User: How does this antibody Fv sit on its target, a DUF503 domain-containing protein from Proteinivoraceae?

Target: MKILYIELTIHIFECDNLKRKRNIANSMAAKLKNKFNVSVAQKHDKLLNSFILGLAMVSTEYKLLIKHKEIILNFLEQLEYPIEIVEIHSEII

Starting design: VH: EVQLLESGGRLVQPGGSLTLSCAASGFTFSRYVMSWLRQAPGKGLEWVSGINSRGDYTYYAASVKGRFTISRDNSKNTLYLQMNSLTADDTAVYYCAKNSLTISLSYSDQYWGQGTLVTVSS VL: DIQMTQSPSTLSASVGDRVNITCRASQSVSFFLAWYQQKPGKAPKFLMYKKYPPHTGVPSRFSGSGSGTEFTLTISSLQPDDFATYYCQHDDDLLWTFGQGTKVEIK

Structure prediction before any mutation:
């Protein structure tokens, strides 16, 4: 079995409250789960404008995970949130 | 500091065989996808082959498939390229490269070695 | 597999010129459309991804634009150090795809 793990460090433009941050993060996670067969988790720090989004997908075929990595990353880049993805960690375990 | 040092490049005759090595240090080698690339004199960059971190999945450019074999020994932090049935078209500087694991969108943690020259000539 | 096509193959320019190099992908590309600079006898040097800020140490005259399948590297005012060959590259984990290169030459 192989696991694709993607972790994103996300900054939100002009975000000054934790509720707005959580609403954006929850919305992004829901869209990922609705579009893809993935597990999604969030990690929040004390910063009002930053959070980490982690997602995982399992497959028996390495090449399928490579293909889905590109599709998922394209989907995330096209999302219309007031965000900047500043760091991407990805690996197939 | 990341270091990739290719070795084994030399003059070989057409139809011959050669194994290239790449010694890696300064990072956890077993966590990274590794690649071989090449550049023929006066030509563009060409990706040759890649191998996943465990070494159980490999992929090859059409121009070398069936003739070249990529492998790795994670206990020795070493990447290999076995080249068989060489032709003049395989003459190039061969580079070892470490793929990125984490990418800041203002930098890449890819790293390239300095290359080793393979010449295939009568 | 994604194919990358650069234009032009060779570009003649003078110091101070604005230079545009185009890269077209056969299908949509995510974050990892990279631009590289290569000078003779040296390994390629990473410049930037797509439209994102240049790597530390890359002069601010370098900028990227584009999305989907068409991307442009722009040098706003060409300097003597910028005469080199430029490549676009897509990183797909095990498979890297390079454009054929654009050589920027002194006019």
């Amino acid at each position: 079995m192989k696991i694709l793990y993607i972790e994103l460090t996300i900054h939100i433009f002009e975000c000054d409250n934790l509720k707005r941050k959580r609403n954006i993060a929850n919305s992004m996670a829901a869209k990922l789960k609705n579009k893809f067969n993935v597990s999604v988790a969030q990690k929040h720090d004390k910063l009002l404008n930053s959070f980490i989004l982690g997602l995982a997908m399992v497959s028996t075929e390495y090449k399928l995970l490579i293909k889905h990595k590109e599709i998922i990353l394209n989907f995330l880049e096209q999302l219309e949130y007031p965000i900047e993805i500043v760091e991407i960690h990805s690996e197939i375990i | 500091e990341v270091q990739l040092l290719e070795s084994g490049g030399r003059l070989v005759q057409p139809g011959g065989s050669l194994t290239l090595s790449c010694a890696a240090s300064g990072f956890t080698f077993s966590r990274y996808v590794m690649s071989w690339l090449r550049q023929a004199p006066g030509k563009g960059l060409e990706w040759v082959s890649g191998i996943n971190s465990r070494g159980d999945y490999t992929y090859y450019a059409a121009s070398v498939k069936g003739r070249f074999t990529i492998s790795r020994d994670n206990s020795k932090n070493t990447l290999y390229l076995q080249m068989n049935s060489l032709t003049a078209d395989d003459t190039a500087v061969y580079y070892c490269a470490k793929n990125s694991l984490t990418i800041s969108l203002s930098y890449s943690d890819q790293y390239w070695g300095q290359g080793t020259l393979v010449t295939v000539s009568s | 597999d994604i194919q990358m096509t650069q234009s032009p193959s060779t570009l003649s320019a003078s110091v101070g010129d604005r230079v545009n190099i185009t890269c077209r992908a056969s299908q949509s590309v995510s974050f990892f459309l990279a631009w590289y600079q290569q000078k003779p006898g040296k390994a390629p040097k990473f410049l930037m991804y797509k439209k994102y800020p240049p790597h530390t140490g890359v002069p601010s005259r370098f900028s990227g634009s584009g999305s989907g399948t068409e991307f442009t590297l722009t040098i706003s005012s060409l300097q003597p150090d910028d005469f080199a060959t430029y490549y676009c590259q897509h990183d797909d984990d095990l498979l890297w795809t390079f454009g054929q290169g654009t050589k920027v030459e002194i006019k």

Advisor: All structures and outcomes here are computed, with the interface judged from predictions rather than measurements. Numbering is sequential along each chain, and residues without a VH or VL label are the target's.

CDR-H3 pairs backbone to backbone with a target strand at Val86, Ile88 and Ser90. CDR-H2 sits by Lys2 and Tyr62, while the VL loops cover the helical face from Tyr62 to Glu77.

User: Is VL tyrosine 52 to phenylalanine a gain-of-affinity swap?

Advisor: Yes, predicted affinity improves. This CDR-L2 residue gives up a hydrogen bond to Glu77 and only grazes Ile85, so its contacts don't explain the gain. The variant becomes the template, the design that further swaps build on and are compared with.

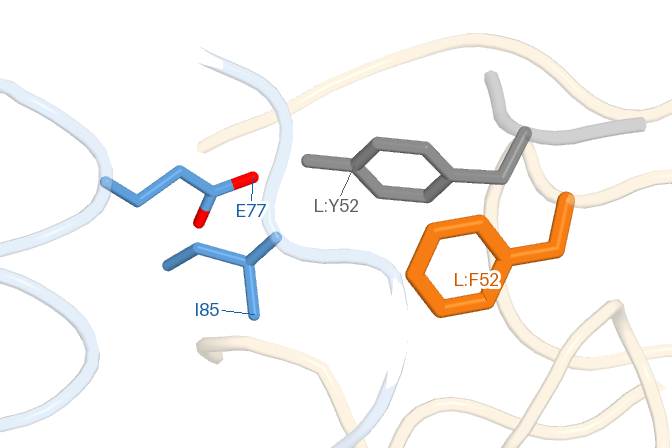
VL tyrosine 52 to phenylalanine near Glu77 and Ile85, with the old side chain gray, the new orange and target residues blue. Dashes in these pictures mark polar contacts in a single prediction; the text counts only contacts that most of the models share.

User: Is binding enhanced by VH arginine 54 to aspartate with VL phenylalanine 32 to tryptophan?

Advisor: Yes, enhanced in the prediction. In CDR-H2, a like-charge encounter with Lys2 becomes a salt bridge. In CDR-L1, the larger ring reaches beyond Leu73 to Lys69, Ile88 and Ser90. Either swap could be responsible, and both enter the template.

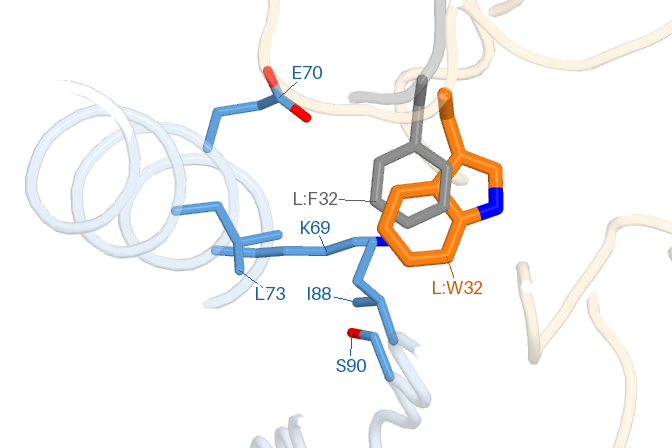
VL phenylalanine 32 to tryptophan among Lys69, Leu73, Ile88 and Ser90.

User: Suppose I introduce VL tryptophan 32 to aspartate. What happens?

Advisor: Predicted binding decreases sharply. Aspartate forms a salt bridge with Lys69 but sits near the negative Glu70, and probably cannot replace the ring's packing between helix and strand. The template stays.

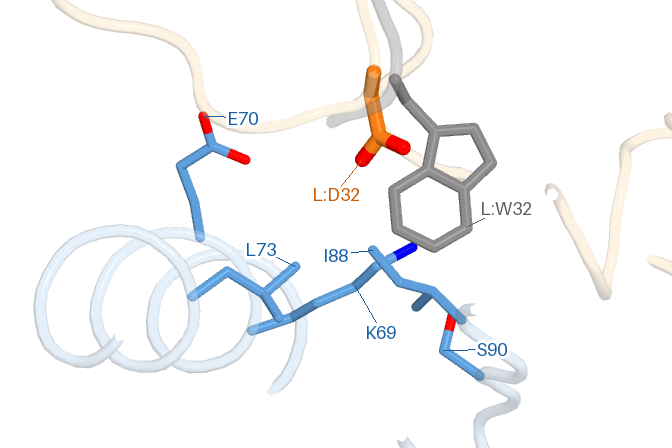
VL tryptophan 32 to aspartate beside Lys69, Glu70, Leu73 and Ile88.

User: Should I prioritize VH tyrosine 59 to phenylalanine with VL serine 30 to tryptophan?

Advisor: No, expected binding falls steeply. VH Phe59 packs against Tyr62 and Lys63, where tyrosine only brushed Lys63. VL Trp30 contacts Asn74 and Glu77 but loses serine's hydrogen bonds to Glu70, a plausible though unisolated cause.

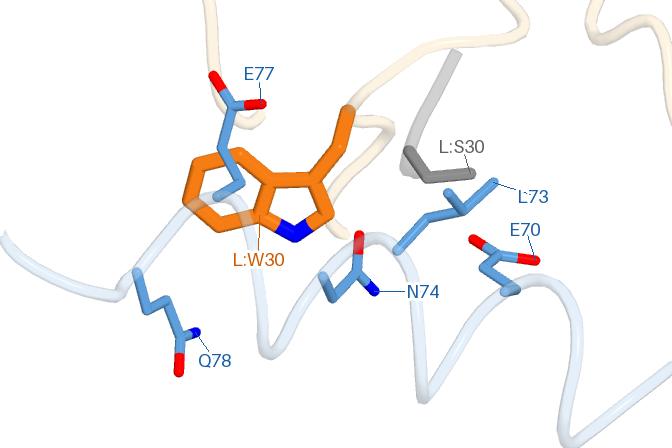
VL serine 30 to tryptophan near Glu70, Asn74 and Glu77.

User: Does VL aspartate 93 to arginine make a better or a worse binder?

Advisor: A much worse one, as modelled. This CDR-L3 position loses its hydrogen bond to Tyr62 and its packing against Tyr62 and Ile66. Arginine bonds to the Ser90 backbone but brings positive charge beside Lys69, which likely hurts.

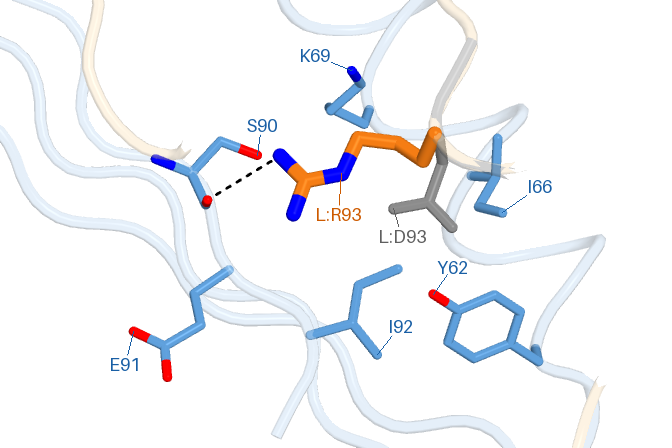
VL aspartate 93 to arginine near Tyr62, Ile66, Lys69 and Ser90.

User: Briefly, what follows from VL serine 30 to arginine with VL phenylalanine 31 to leucine?

Advisor: A large predicted decline. VL Arg30 lies against Asn74, Glu77 and Gln78, without serine's bonds to Glu70. VL Leu31 keeps Leu73 and Glu77 but misses Ile85 and Ile88, which the ring reached. Either loss could matter.

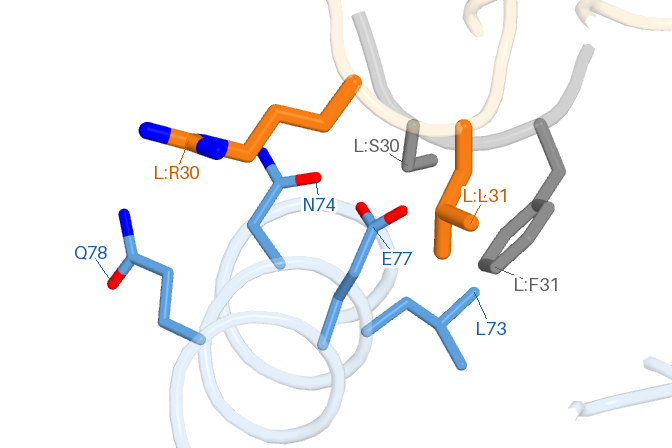
VL serine 30 to arginine and phenylalanine 31 to leucine near Leu73, Asn74, Glu77 and Gln78, with the old binder laid onto the new pose.

User: Does VL phenylalanine 52 to leucine gain affinity?

Advisor: No, it reduces predicted affinity. In the current template the ring rests on Val86 and Ile88, whereas leucine finds no lasting contact. Being hydrophobic is apparently not enough without the ring's reach.

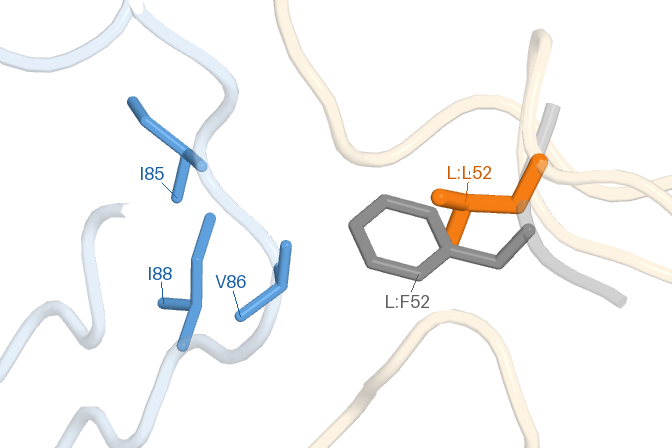
VL phenylalanine 52 to leucine beside Ile85, Val86 and Ile88.

User: Is binding enhanced by VH asparagine 52 to tryptophan?

Advisor: No, computed binding is greatly diminished. Tryptophan keeps asparagine's contact with Tyr62 and adds Ile66 and Ile92, but VL Asp93 loses its hold on Tyr62. The extra bulk may disturb neighboring contacts.

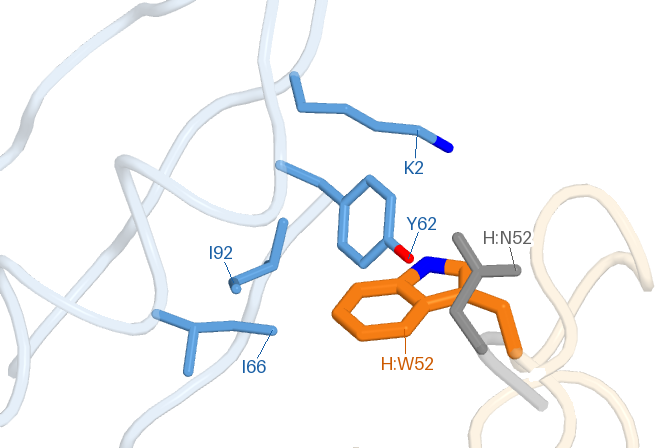
VH asparagine 52 to tryptophan near Tyr62, Ile66 and Ile92.

User: What happens if I introduce VL serine 28 to glycine?

Advisor: Predicted binding stays put. A backbone hydrogen bond to Asn74 gives way to faint contact with Glu70 and Asn74, suggesting that bond contributes little. The template keeps serine.

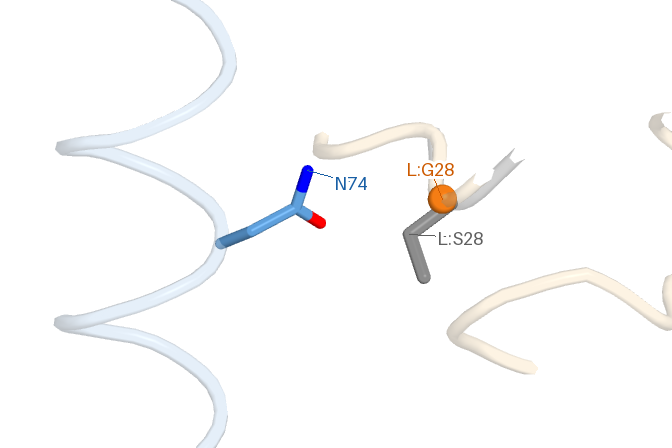
VL serine 28 to glycine beside Asn74.

User: Should I prioritize VH aspartate 56 to leucine with VL phenylalanine 52 to histidine?

Advisor: No, expected binding falls. VH Leu56 forfeits the salt bridge to Lys2, and the more polar VL His52 leaves Val86 and Ile88, only skimming Ile85. Both changes may contribute.

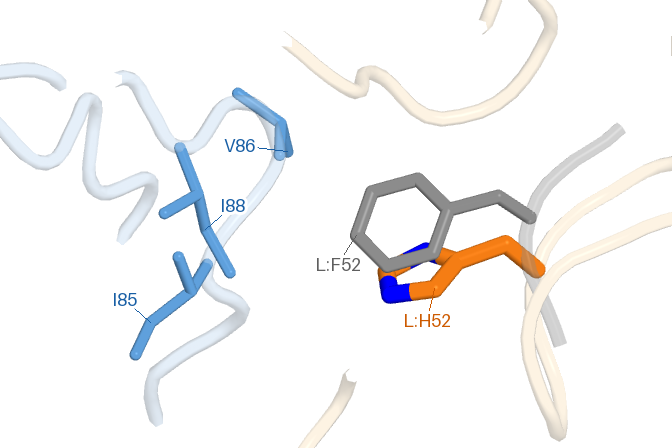
VL phenylalanine 52 to histidine near Ile85, Val86 and Ile88.

User: Is the binder better or worse with VH tyrosine 57 to valine and VL phenylalanine 31 to isoleucine?

Advisor: Far worse, by prediction. VH Val57 keeps Tyr62 but loses Lys2, while VL Ile31 keeps Leu73 and Ile88 but loses Glu77 and Ile85. Each covers less target than the ring it replaces, which probably explains the drop.

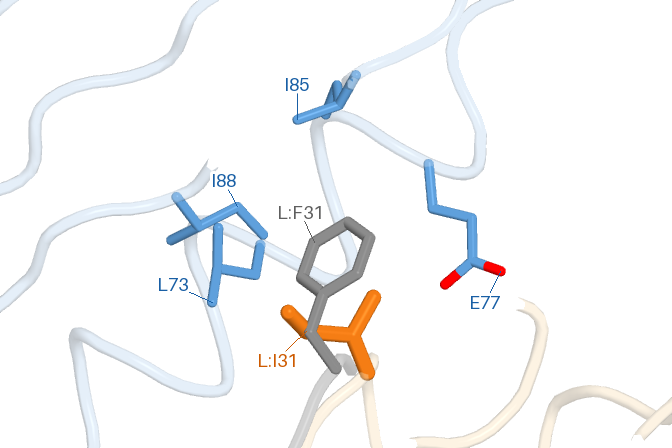
VL phenylalanine 31 to isoleucine among Leu73, Glu77, Ile85 and Ile88.

User: Sum up the effect of VL leucine 33 to serine with VL aspartate 92 to asparagine.

Advisor: Predicted improvement. VL Asn92 only brushes Ile66 and Glu70, but removes a negative charge next to that glutamate. VL position 33 makes no steady target contact either way, and VL Lys51 gains a salt bridge to Glu77. Charge relief is plausible, though neither swap is isolated. Both join the template.

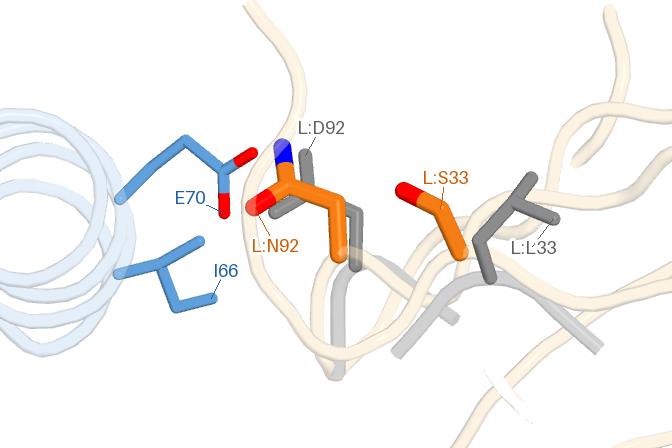
VL aspartate 92 to asparagine and leucine 33 to serine, with Ile66 and Glu70.

User: Is VL serine 30 to tyrosine with VL asparagine 92 to tryptophan a gain in affinity?

Advisor: No, the prediction is far worse, and the binder's placement becomes too uncertain to read contacts. Both original residues are small and border Glu70, so the rings may not fit.

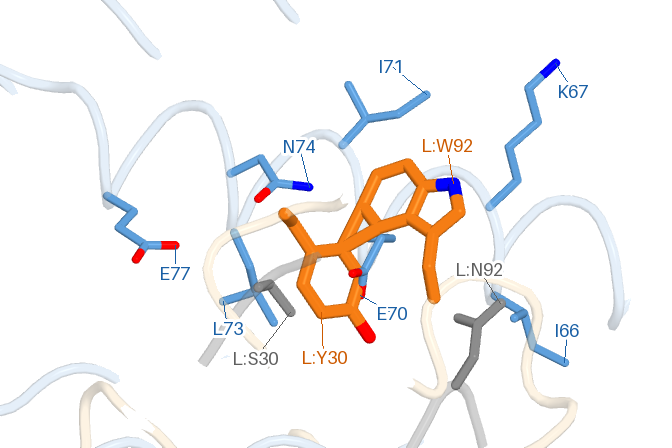
VL serine 30 to tyrosine and asparagine 92 to tryptophan near Ile66, Glu70 and Leu73, with the variant laid onto the template's pose.

User: Does VH asparagine 52 to phenylalanine enhance binding?

Advisor: No, modelled binding is strongly diminished, with no reliable pose. As with tryptophan, a ring seems poorly tolerated where asparagine meets Tyr62.

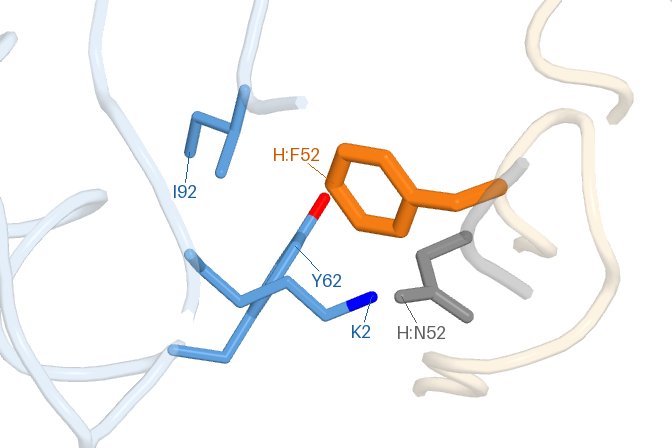
VH asparagine 52 to phenylalanine near Lys2, Tyr62 and Ile92, with the variant laid onto the template's pose.

User: What if I introduce VH asparagine 52 to valine with VH threonine 102 to isoleucine?

Advisor: Predicted binding decreases heavily. VH Val52 still touches Tyr62. In CDR-H3, VH Ile102 packs against Glu87 and His89 but lacks threonine's hydrogen bond to His89. Lost polarity at either position could be the cause.

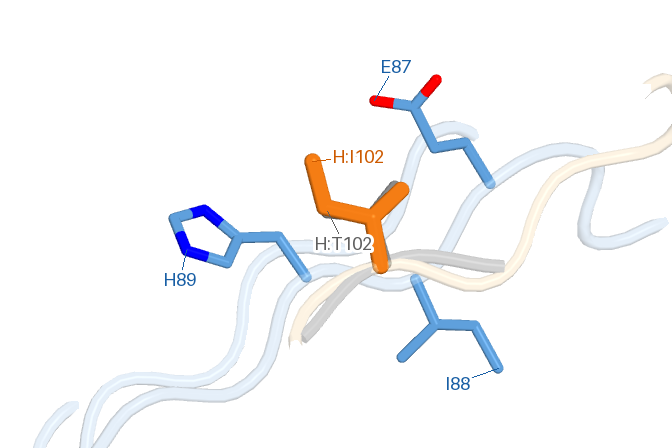
VH threonine 102 to isoleucine beside Glu87, Ile88 and His89.

User: Should I prioritize VH arginine 31 to lysine with VL aspartate 93 to glycine?

Advisor: No particular reason; expected binding is about unchanged. The CDR-H1 salt bridge to Glu91 disappears, as does the VL Asp93 hydrogen bond to Tyr62. Neither seems essential, though new CDR-H3 contacts with Ile88 and His89 may compensate. The template stands.

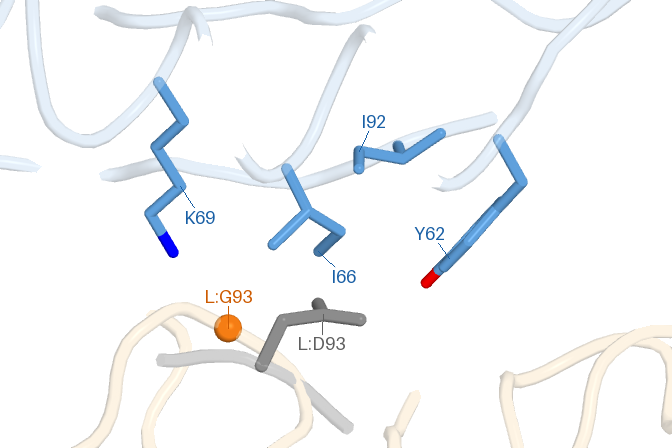
VL aspartate 93 to glycine near Tyr62, Ile66 and Lys69.

User: Do VL phenylalanine 31 to tryptophan and VL aspartate 93 to glutamate make a better or a worse binder?

Advisor: Neither; the prediction stays comparable. VL Trp31 keeps phenylalanine's contacts and adds Leu76. VL Glu93 trades Tyr62 for Ile92 and a salt bridge to Lys69. Both seem tolerated, but neither is carried forward.

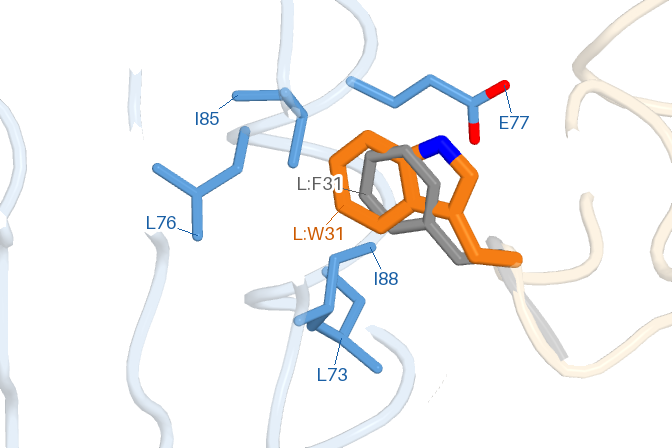
VL phenylalanine 31 to tryptophan among Leu73, Leu76, Glu77, Ile85 and Ile88.

User: In brief, what is the effect of VL asparagine 92 to serine?

Advisor: Essentially none is predicted. Serine, like asparagine, only grazes Ile66 and Glu70, suggesting that either small neutral residue serves. Asparagine stays.

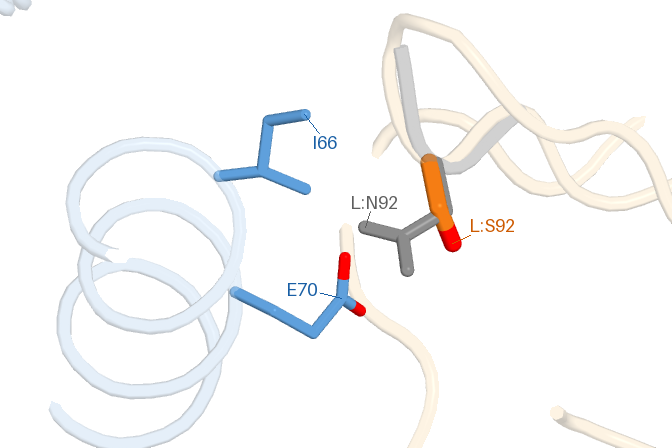
VL asparagine 92 to serine beside Ile66 and Glu70.

User: Which design comes out best?

Advisor: The template carrying VH Asp54 and VL Trp32, Ser33, Phe52 and Asn92. Its predicted binding is far better than the starting design's, with a confidently modelled interface.

Final design: VH: EVQLLESGGRLVQPGGSLTLSCAASGFTFSRYVMSWLRQAPGKGLEWVSGINSDGDYTYYAASVKGRFTISRDNSKNTLYLQMNSLTADDTAVYYCAKNSLTISLSYSDQYWGQGTLVTVSS VL: DIQMTQSPSTLSASVGDRVNITCRASQSVSFWSAWYQQKPGKAPKFLMYKKFPPHTGVPSRFSGSGSGTEFTLTISSLQPDDFATYYCQHDNDLLWTFGQGTKVEIK

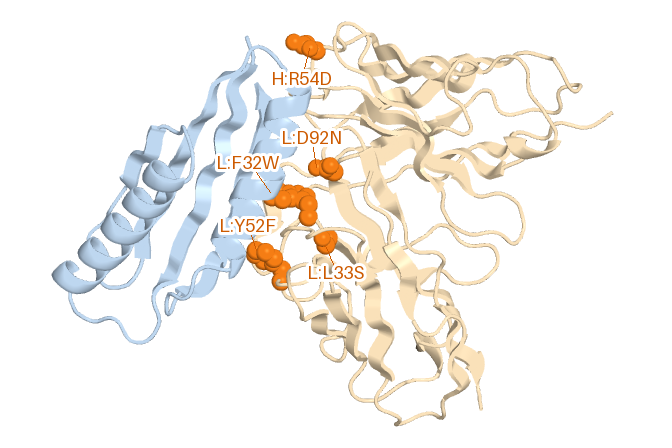
The final complex, with the target pale blue, the binder pale orange and side chains differing from the start as orange spheres.

User: What does this target want from a binder?

Advisor: The predictions favor keeping CDR-H3 paired with the strand from Val86 to Ser90, and aromatic rings over the hydrophobic patch around Leu73 and Ile88: phenylalanine or tryptophan at VL 31, tryptophan at VL 32 and phenylalanine at VL 52. They also favor asparagine at VH 52, beside Tyr62.

Less certainly, because these swaps come in pairs, they favor aspartates at VH 54 and 56 facing Lys2, tyrosine at VH 57, threonine at VH 102, and, beside Glu70, serine at VL 30 and a small neutral residue at VL 92.

They argue against rings at VH 52, bulk at VL 30, smaller nonaromatic replacements on the hydrophobic patch, and like charges side by side, especially arginine at VL 93 next to Lys69.